Q: The target is a phosphatidylglycerol/phosphatidylinositol transfer protein: MKLLAPLLALAGLHIASAQQLSIKSPRPGTVVHRNTPTAMTVQTENNGTVQEVSVVLSILPCPDGSCPNAGEDLGTILSVGPFQPVGQPPEQTFNITVPDSFPVGYAELVATHFVLRGDKHAPFLQIAGEIVIVV

The starting design is a 68-residue minibinder: SKEIALQIVRFIKMNKIEPDTDQLEVLKDFLEEEGIDVSKYTDISSWSDEEKQELFDYLADKVLELDQ

Predicted complex (target, then binder):
């Protein structure tokens, strides 16, 4: 089940009510122009002691309107680097550009967040996905 | 293109989200290319949410009519 429509927005996946990672901007269904710098804001919620490592931002086409589950495929890499979120809840805004070669239509923006948790620095991956419309 | 306009219309309707200015401008541009006069809908960014919803309802109906 996907989130969002049928997913949902609240519909689909709905099991993990305490989300650890989210894409705050662009909002779901936002038009994203190719070859145009676009702000993408990734927010995380503190849930204990963490050490931030990195985030990968990527975008996947959704062929025939069917979007892959976030985390199965990253698609086109838009940004790779440290994650240095600030504020409450902590968030960071990145400037990404979808290449001209990327197909128009439904796409899934994906944030893949690598963190270390606890005194033992246990590695964790957190993944968030959101549907946008590429033009 | 017609496919992009349909995707926007379907996404907004299926997810019951509020239409934003960029979405409305894409729909407007598509309809204008198809010969439908939408030139009177200007300065959409200043419109209330309710006005944007009403415009979306109209533009979406026109896009869906062209899909037949």

Where do they meet?

A: The site combines target strand residues V31, Y106, I131 and I133 with loops around P28 and V104. On the binder's first helix, I4 rests on target V104, I8 on I133, and F11 on P28, G29, Y106 and I131, while Q7 hydrogen-bonds to Y106. On its second helix, Q23 bonds to the backbone of target G29 and V26 lies against V31. All structures and binding outcomes here come from computation, and none has been measured.

Q: Is the candidate with the binder replacement I4→S a stronger binder?

A: No, it is predicted to be weaker. Isoleucine covers target V104, whereas the serine candidate has no reliable placement on the target. A small polar side chain probably makes a poor partner for that valine. The starting design remains the baseline, the best so far, on which each candidate is built.

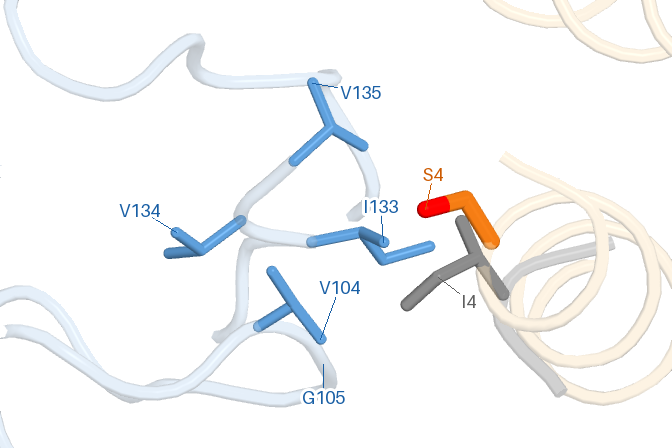
Binder I4→S near target V104, I133 and V135, with the old side chain gray, the new one orange and target residues blue. In every panel, a dashed line is a polar contact in that particular model; the discussion ignores those that don't recur across predictions.

Q: If D22→Y were built, would it beat the baseline?

A: Probably not; it is expected to fall short. Binder D22, on the second helix, only grazes target V31, and with tyrosine no dependable complex emerges. The ring may be too bulky for this spot.

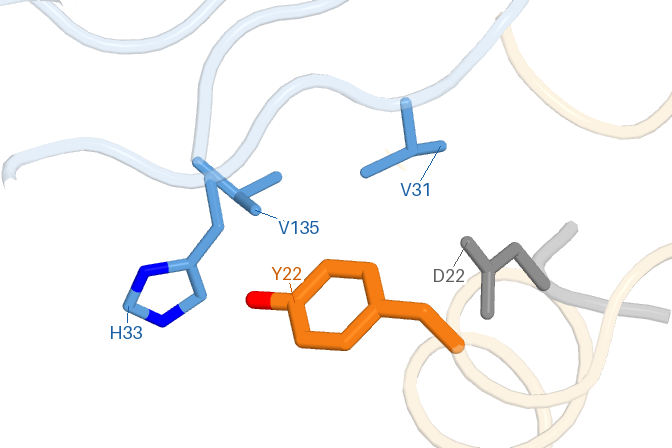
Binder D22→Y beside target V31, H33 and V135.

Q: Does F11→I make this a better binder?

A: No, a worse one in the predictions. The binder's phenylalanine bridges target loop residues P28 and G29 and strand residues Y106 and I131. Isoleucine leaves the docking uncertain, plausibly because a shorter, branched side chain cannot cover what a flat ring does.

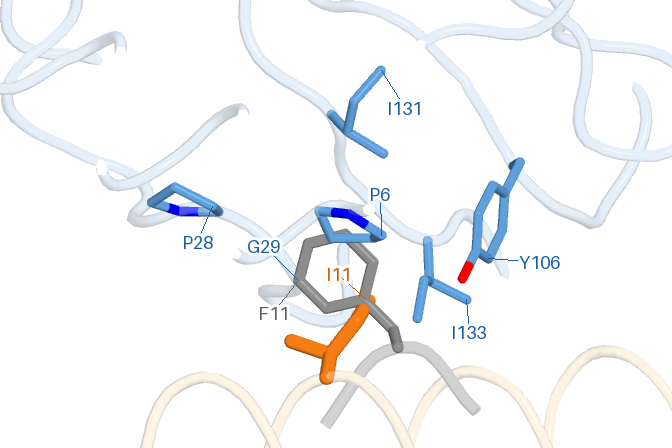
Binder F11→I among target P28, G29, Y106 and I131.

Q: Might F11→M/E18→I bind more poorly?

A: Yes, poorer binding is expected, with no clear bound arrangement. The binder gives up the same ring, along with a loop glutamate that brushes target R27. Flexible methionine may be a poor substitute for phenylalanine, though either replacement could be responsible.

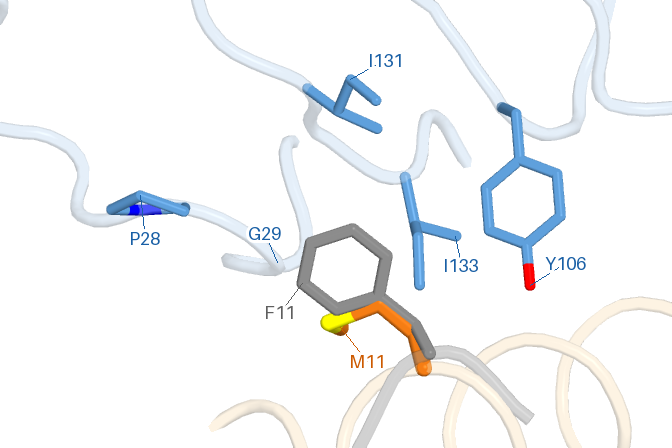
Binder F11→M among target P28, G29, Y106 and I131.

Q: Does I8→L improve affinity?

A: No, predicted affinity drops. Binder I8 sits against target I133, and the leucine candidate cannot be placed with confidence. The two side chains are alike in size and hydrophobicity, so the position of the branch seems to matter.

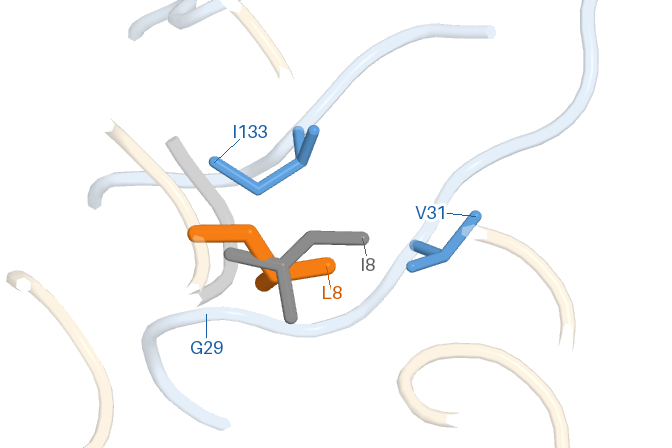
Binder I8→L near target G29, V31 and I133.

Q: Is Q7→Y/N15→V a stronger binder?

A: No, it is modelled as weaker, and its position is unresolved. Binder Q7 lies against target G105 and Y106 and hydrogen-bonds with the Y106 backbone, while N15, further along the first helix, has no lasting contact. Losing the glutamine amide is the likelier cause, but it is not isolated here.

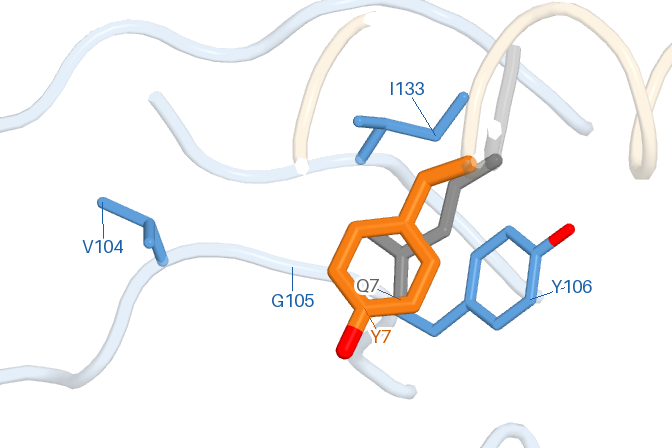
Binder Q7→Y beside target V104, G105 and Y106.

Q: Would I17→Q beat the baseline?

A: Most likely, yes, and by a large predicted margin. In the binder loop between the first two helices, isoleucine hardly reaches target P28. Glutamine hydrogen-bonds to the P28 backbone and lies along target R27, which also gains hydrogen bonds from the binder's E18 backbone and Q23. An amide can pair with exposed backbone as a hydrocarbon cannot, and it appears to organize its neighbours too. This candidate becomes the baseline.

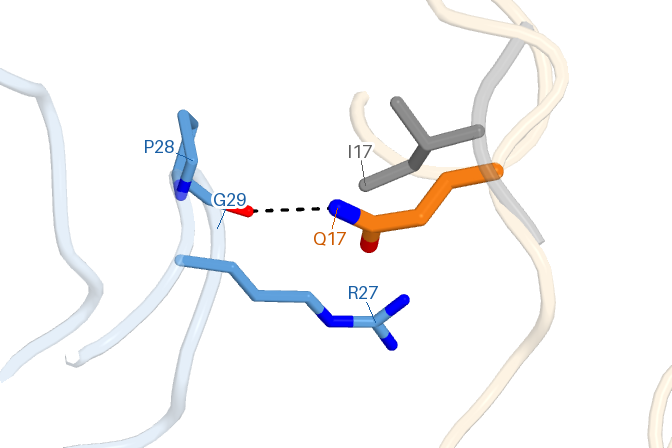
Binder I17→Q beside target R27, P28 and G29.

Q: Does I4→L/E18→S make a better binder?

A: No, a far worse one is predicted, without a trustworthy complex. In the baseline, binder I4 meets target V104 and the E18 backbone bonds to target R27. Serine could in principle keep that bond, so the cause may be leucine's shape, the lost negative charge near R27, or both.

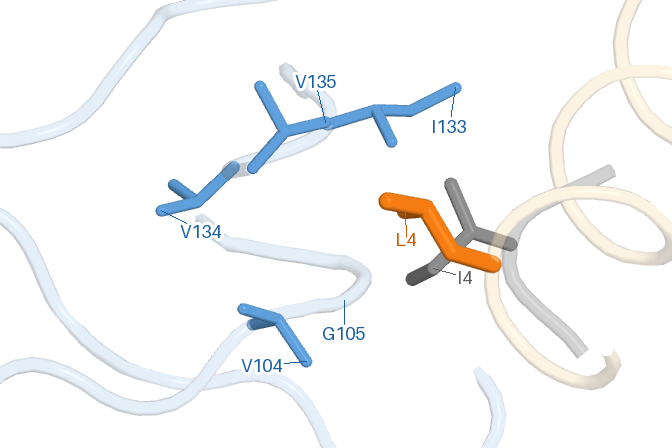
Binder I4→L near target V104, I133 and V135.

Q: Might P19→I bind more poorly?

A: Yes, much poorer binding is expected. Binder P19 only skims target R27, and the isoleucine candidate finds no settled position, so direct contacts explain little. Proline's rigidity may hold the loop in the shape its neighbours need.

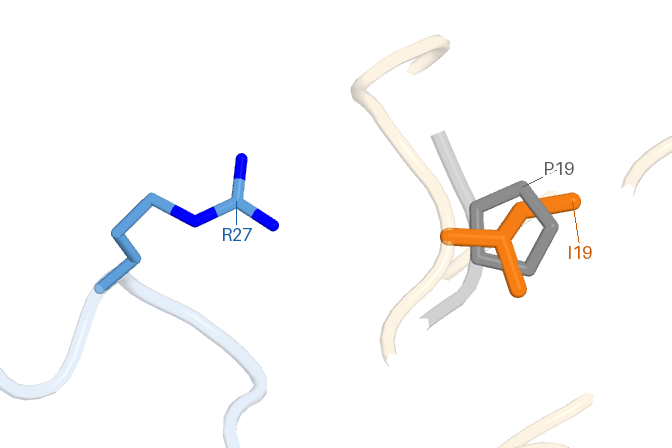
Binder P19→I near target R27.

Q: Does R10→D/V38→A improve affinity?

A: Yes, computed affinity improves. Binder R10, on the first helix, has no persistent contact, and aspartate there just grazes target Y106. Binder loop position 38 makes no steady contact before or after. The contacts do not explain the gain, and neither replacement can take the credit alone. Both enter the baseline.

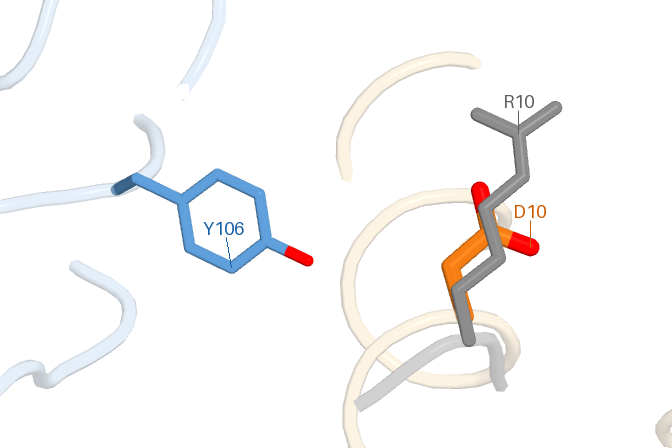
Binder R10→D near target Y106.

Q: Is D22→G a stronger binder?

A: Yes, it is predicted to be stronger. Glycine, like aspartate, makes only glancing contact with target V31. Given the tyrosine result, removing the side chain may let the second helix settle more comfortably against the target. The baseline now includes G22.

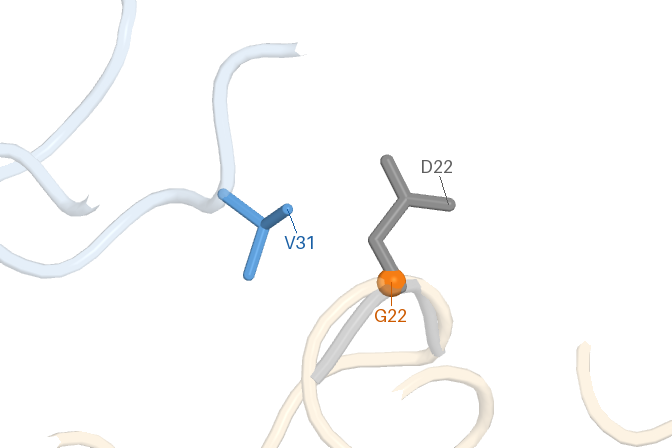
Binder D22→G beside target V31.

Q: If D20→N were built, would it beat that baseline?

A: Probably not; it is expected to fall far short. Binder loop residue D20 lies against target R27 and forms a salt bridge with it. Asparagine has nearly the same shape but is neutral, and it yields no convincing complex, which suggests that the charge matters.

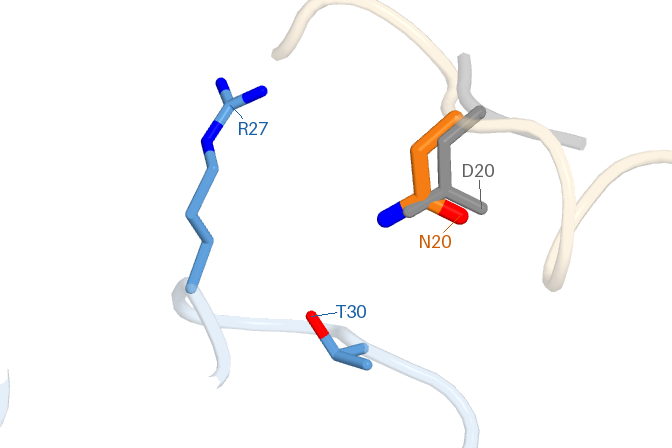
Binder D20→N beside target R27 and T30.

Q: Does G22→K make a better binder?

A: No, a much worse one by prediction. Glycine skims target V31, and lysine touches T30 and V31 only lightly. Binder D20 gains a hydrogen bond to target T30, which does not compensate. Bulk again seems unwelcome here, and a positive charge may also disturb the nearby salt bridge.

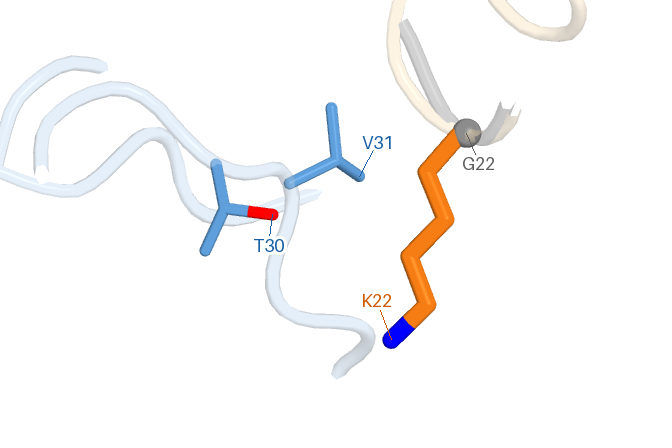
Binder G22→K beside target T30 and V31.

Q: Might I4→P bind more poorly?

A: No; predicted binding is similar. Proline keeps the contact with target V104 and adds V135. Its compact ring offers a nonpolar surface that serine lacks, and proline is often tolerated near the start of a helix. With no clear gain, the baseline keeps I4.

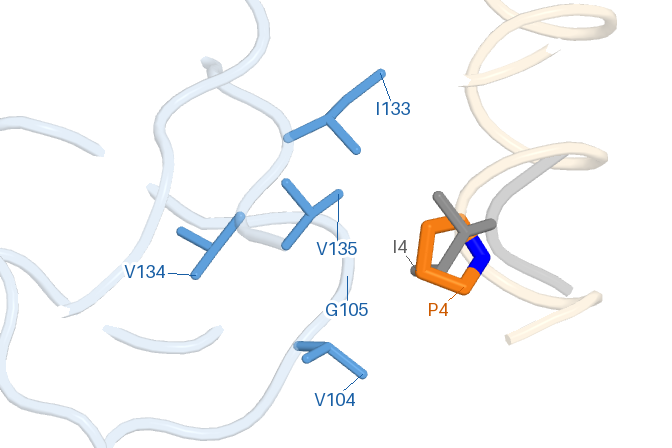
Binder I4→P near target V104, I133 and V135.

Q: Does Q7→F/Q23→L improve affinity?

A: No, predicted affinity drops sharply, and the binding geometry becomes uncertain. Binder Q7 bonds to the backbone of target Y106, and Q23 to target R27 and the G29 backbone. Neither new side chain can form such bonds, so both helices probably lose a polar anchor, though their shares of the loss are unknown.

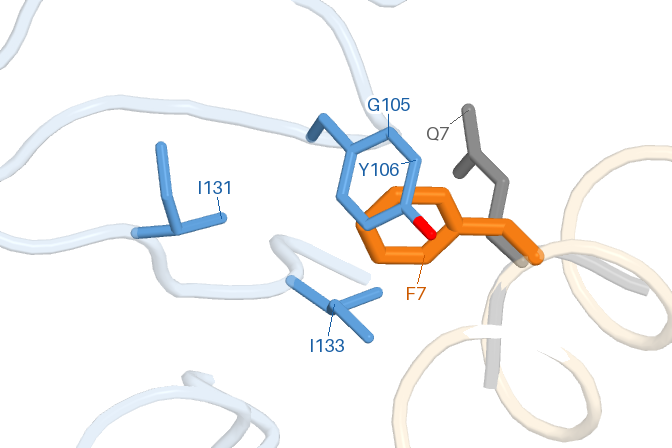
Binder Q7→F, laid onto the earlier design's pose, near target G105, Y106, I131 and I133.

Q: Is I8→Y/D20→Q a stronger binder?

A: No, it is modelled as far weaker, with no reliable docking. Tyrosine may crowd target I133, where binder I8 fits, while glutamine lacks the charge that pairs binder D20 with target R27. Each position has already been sensitive alone, so both could contribute.

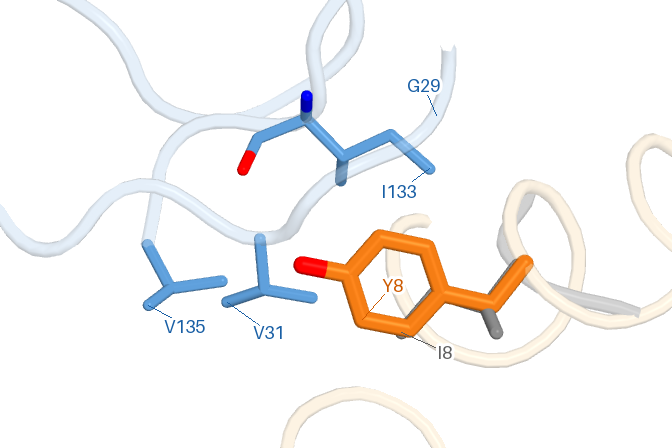
Binder I8→Y, laid onto the earlier design's pose, near target G29, V31, I133 and V135.

Q: Would Q23→N beat the baseline?

A: Probably not; the predictions put it far behind. Asparagine keeps the bond to the backbone of target G29 but loses the one to R27. Binder Q17 and D20 also stop resting against R27, and D20 loses its salt bridge while gaining a hydrogen bond to target T30. Glutamine's extra methylene apparently gives the reach needed to hold the arginine in place.

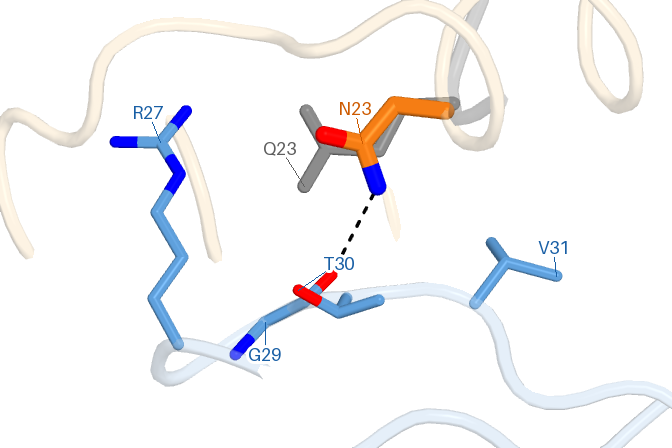
Binder Q23→N among target R27, G29, T30 and V31.

Q: Does V26→I make a better binder?

A: No, it is predicted to be about the same. Isoleucine retains the contact with target V31 and extends to V135. There seems to be room for the extra carbon but little reward for it, so binder V26 stays.

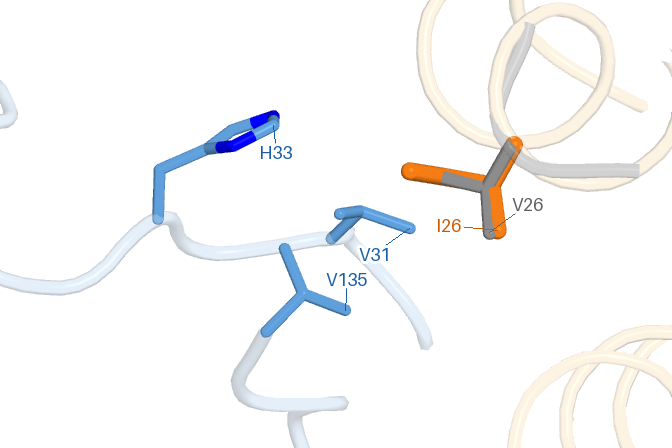
Binder V26→I near target V31, H33 and V135.

Q: Might Q17→L bind more poorly?

A: Yes, far poorer binding is expected. Leucine only brushes target P28, giving up glutamine's bond to that backbone and its contact with R27. Binder D20 no longer lies against R27, and Q23 loses its bond to it. As with the original isoleucine, a hydrocarbon seems unable to support this polar network.

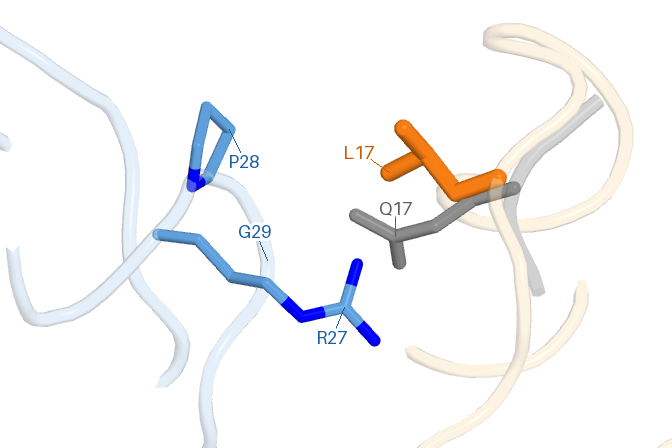
Binder Q17→L beside target R27, P28 and G29.

Q: Which design comes out best overall?

A: The one carrying R10→D/I17→Q/D22→G/V38→A. Its interface is modelled with confidence, and it is predicted to bind far better than the starting design: SKEIALQIVDFIKMNKQEPDTGQLEVLKDFLEEEGIDASKYTDISSWSDEEKQELFDYLADKVLELDQ

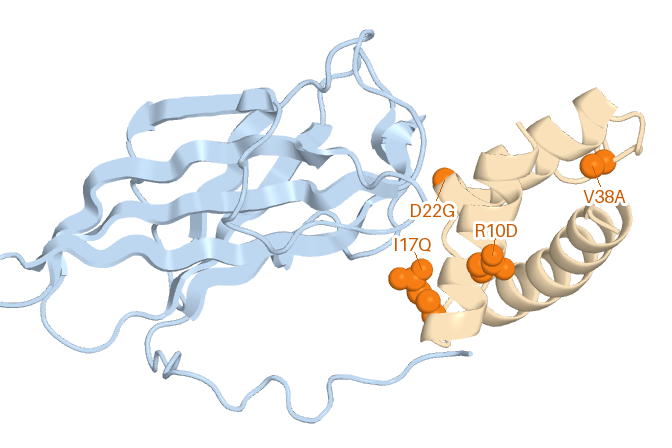
The final complex, with the target pale blue, the binder pale orange and the side chains that differ from the start as orange spheres.

Q: What does this target want from a binder?

A: The predictions favor a closely fitted nonpolar face next to a polar network. On that face, binder position 11 prefers an aromatic ring spanning target P28, G29, Y106 and I131, and position 8 prefers isoleucine against target I133. There is more freedom at binder position 4, where isoleucine or proline covers target V104, and at 26, where valine or isoleucine covers target V31. Binder Q7 supplies hydrogen bonding to the backbone of target Y106.

The network centres on target R27 and the backbone of P28 and G29. It favors glutamines at binder positions 17 and 23, a negatively charged aspartate at 20, and proline at 19, with the backbone of 18 joining in. Nearby, glycine does best among the residues tried at 22. Binder D10 and A38 are favored as a pair, for reasons the contacts leave open.

The predictions argue against bulky side chains at binder position 22, serine at 4, a hydrocarbon at 17, and losing the ring at 11 or the charge at 20. Even replacements that look conservative, such as I8→L, D20→N and Q23→N, are expected to weaken binding, so shape, charge and reach each need to be matched.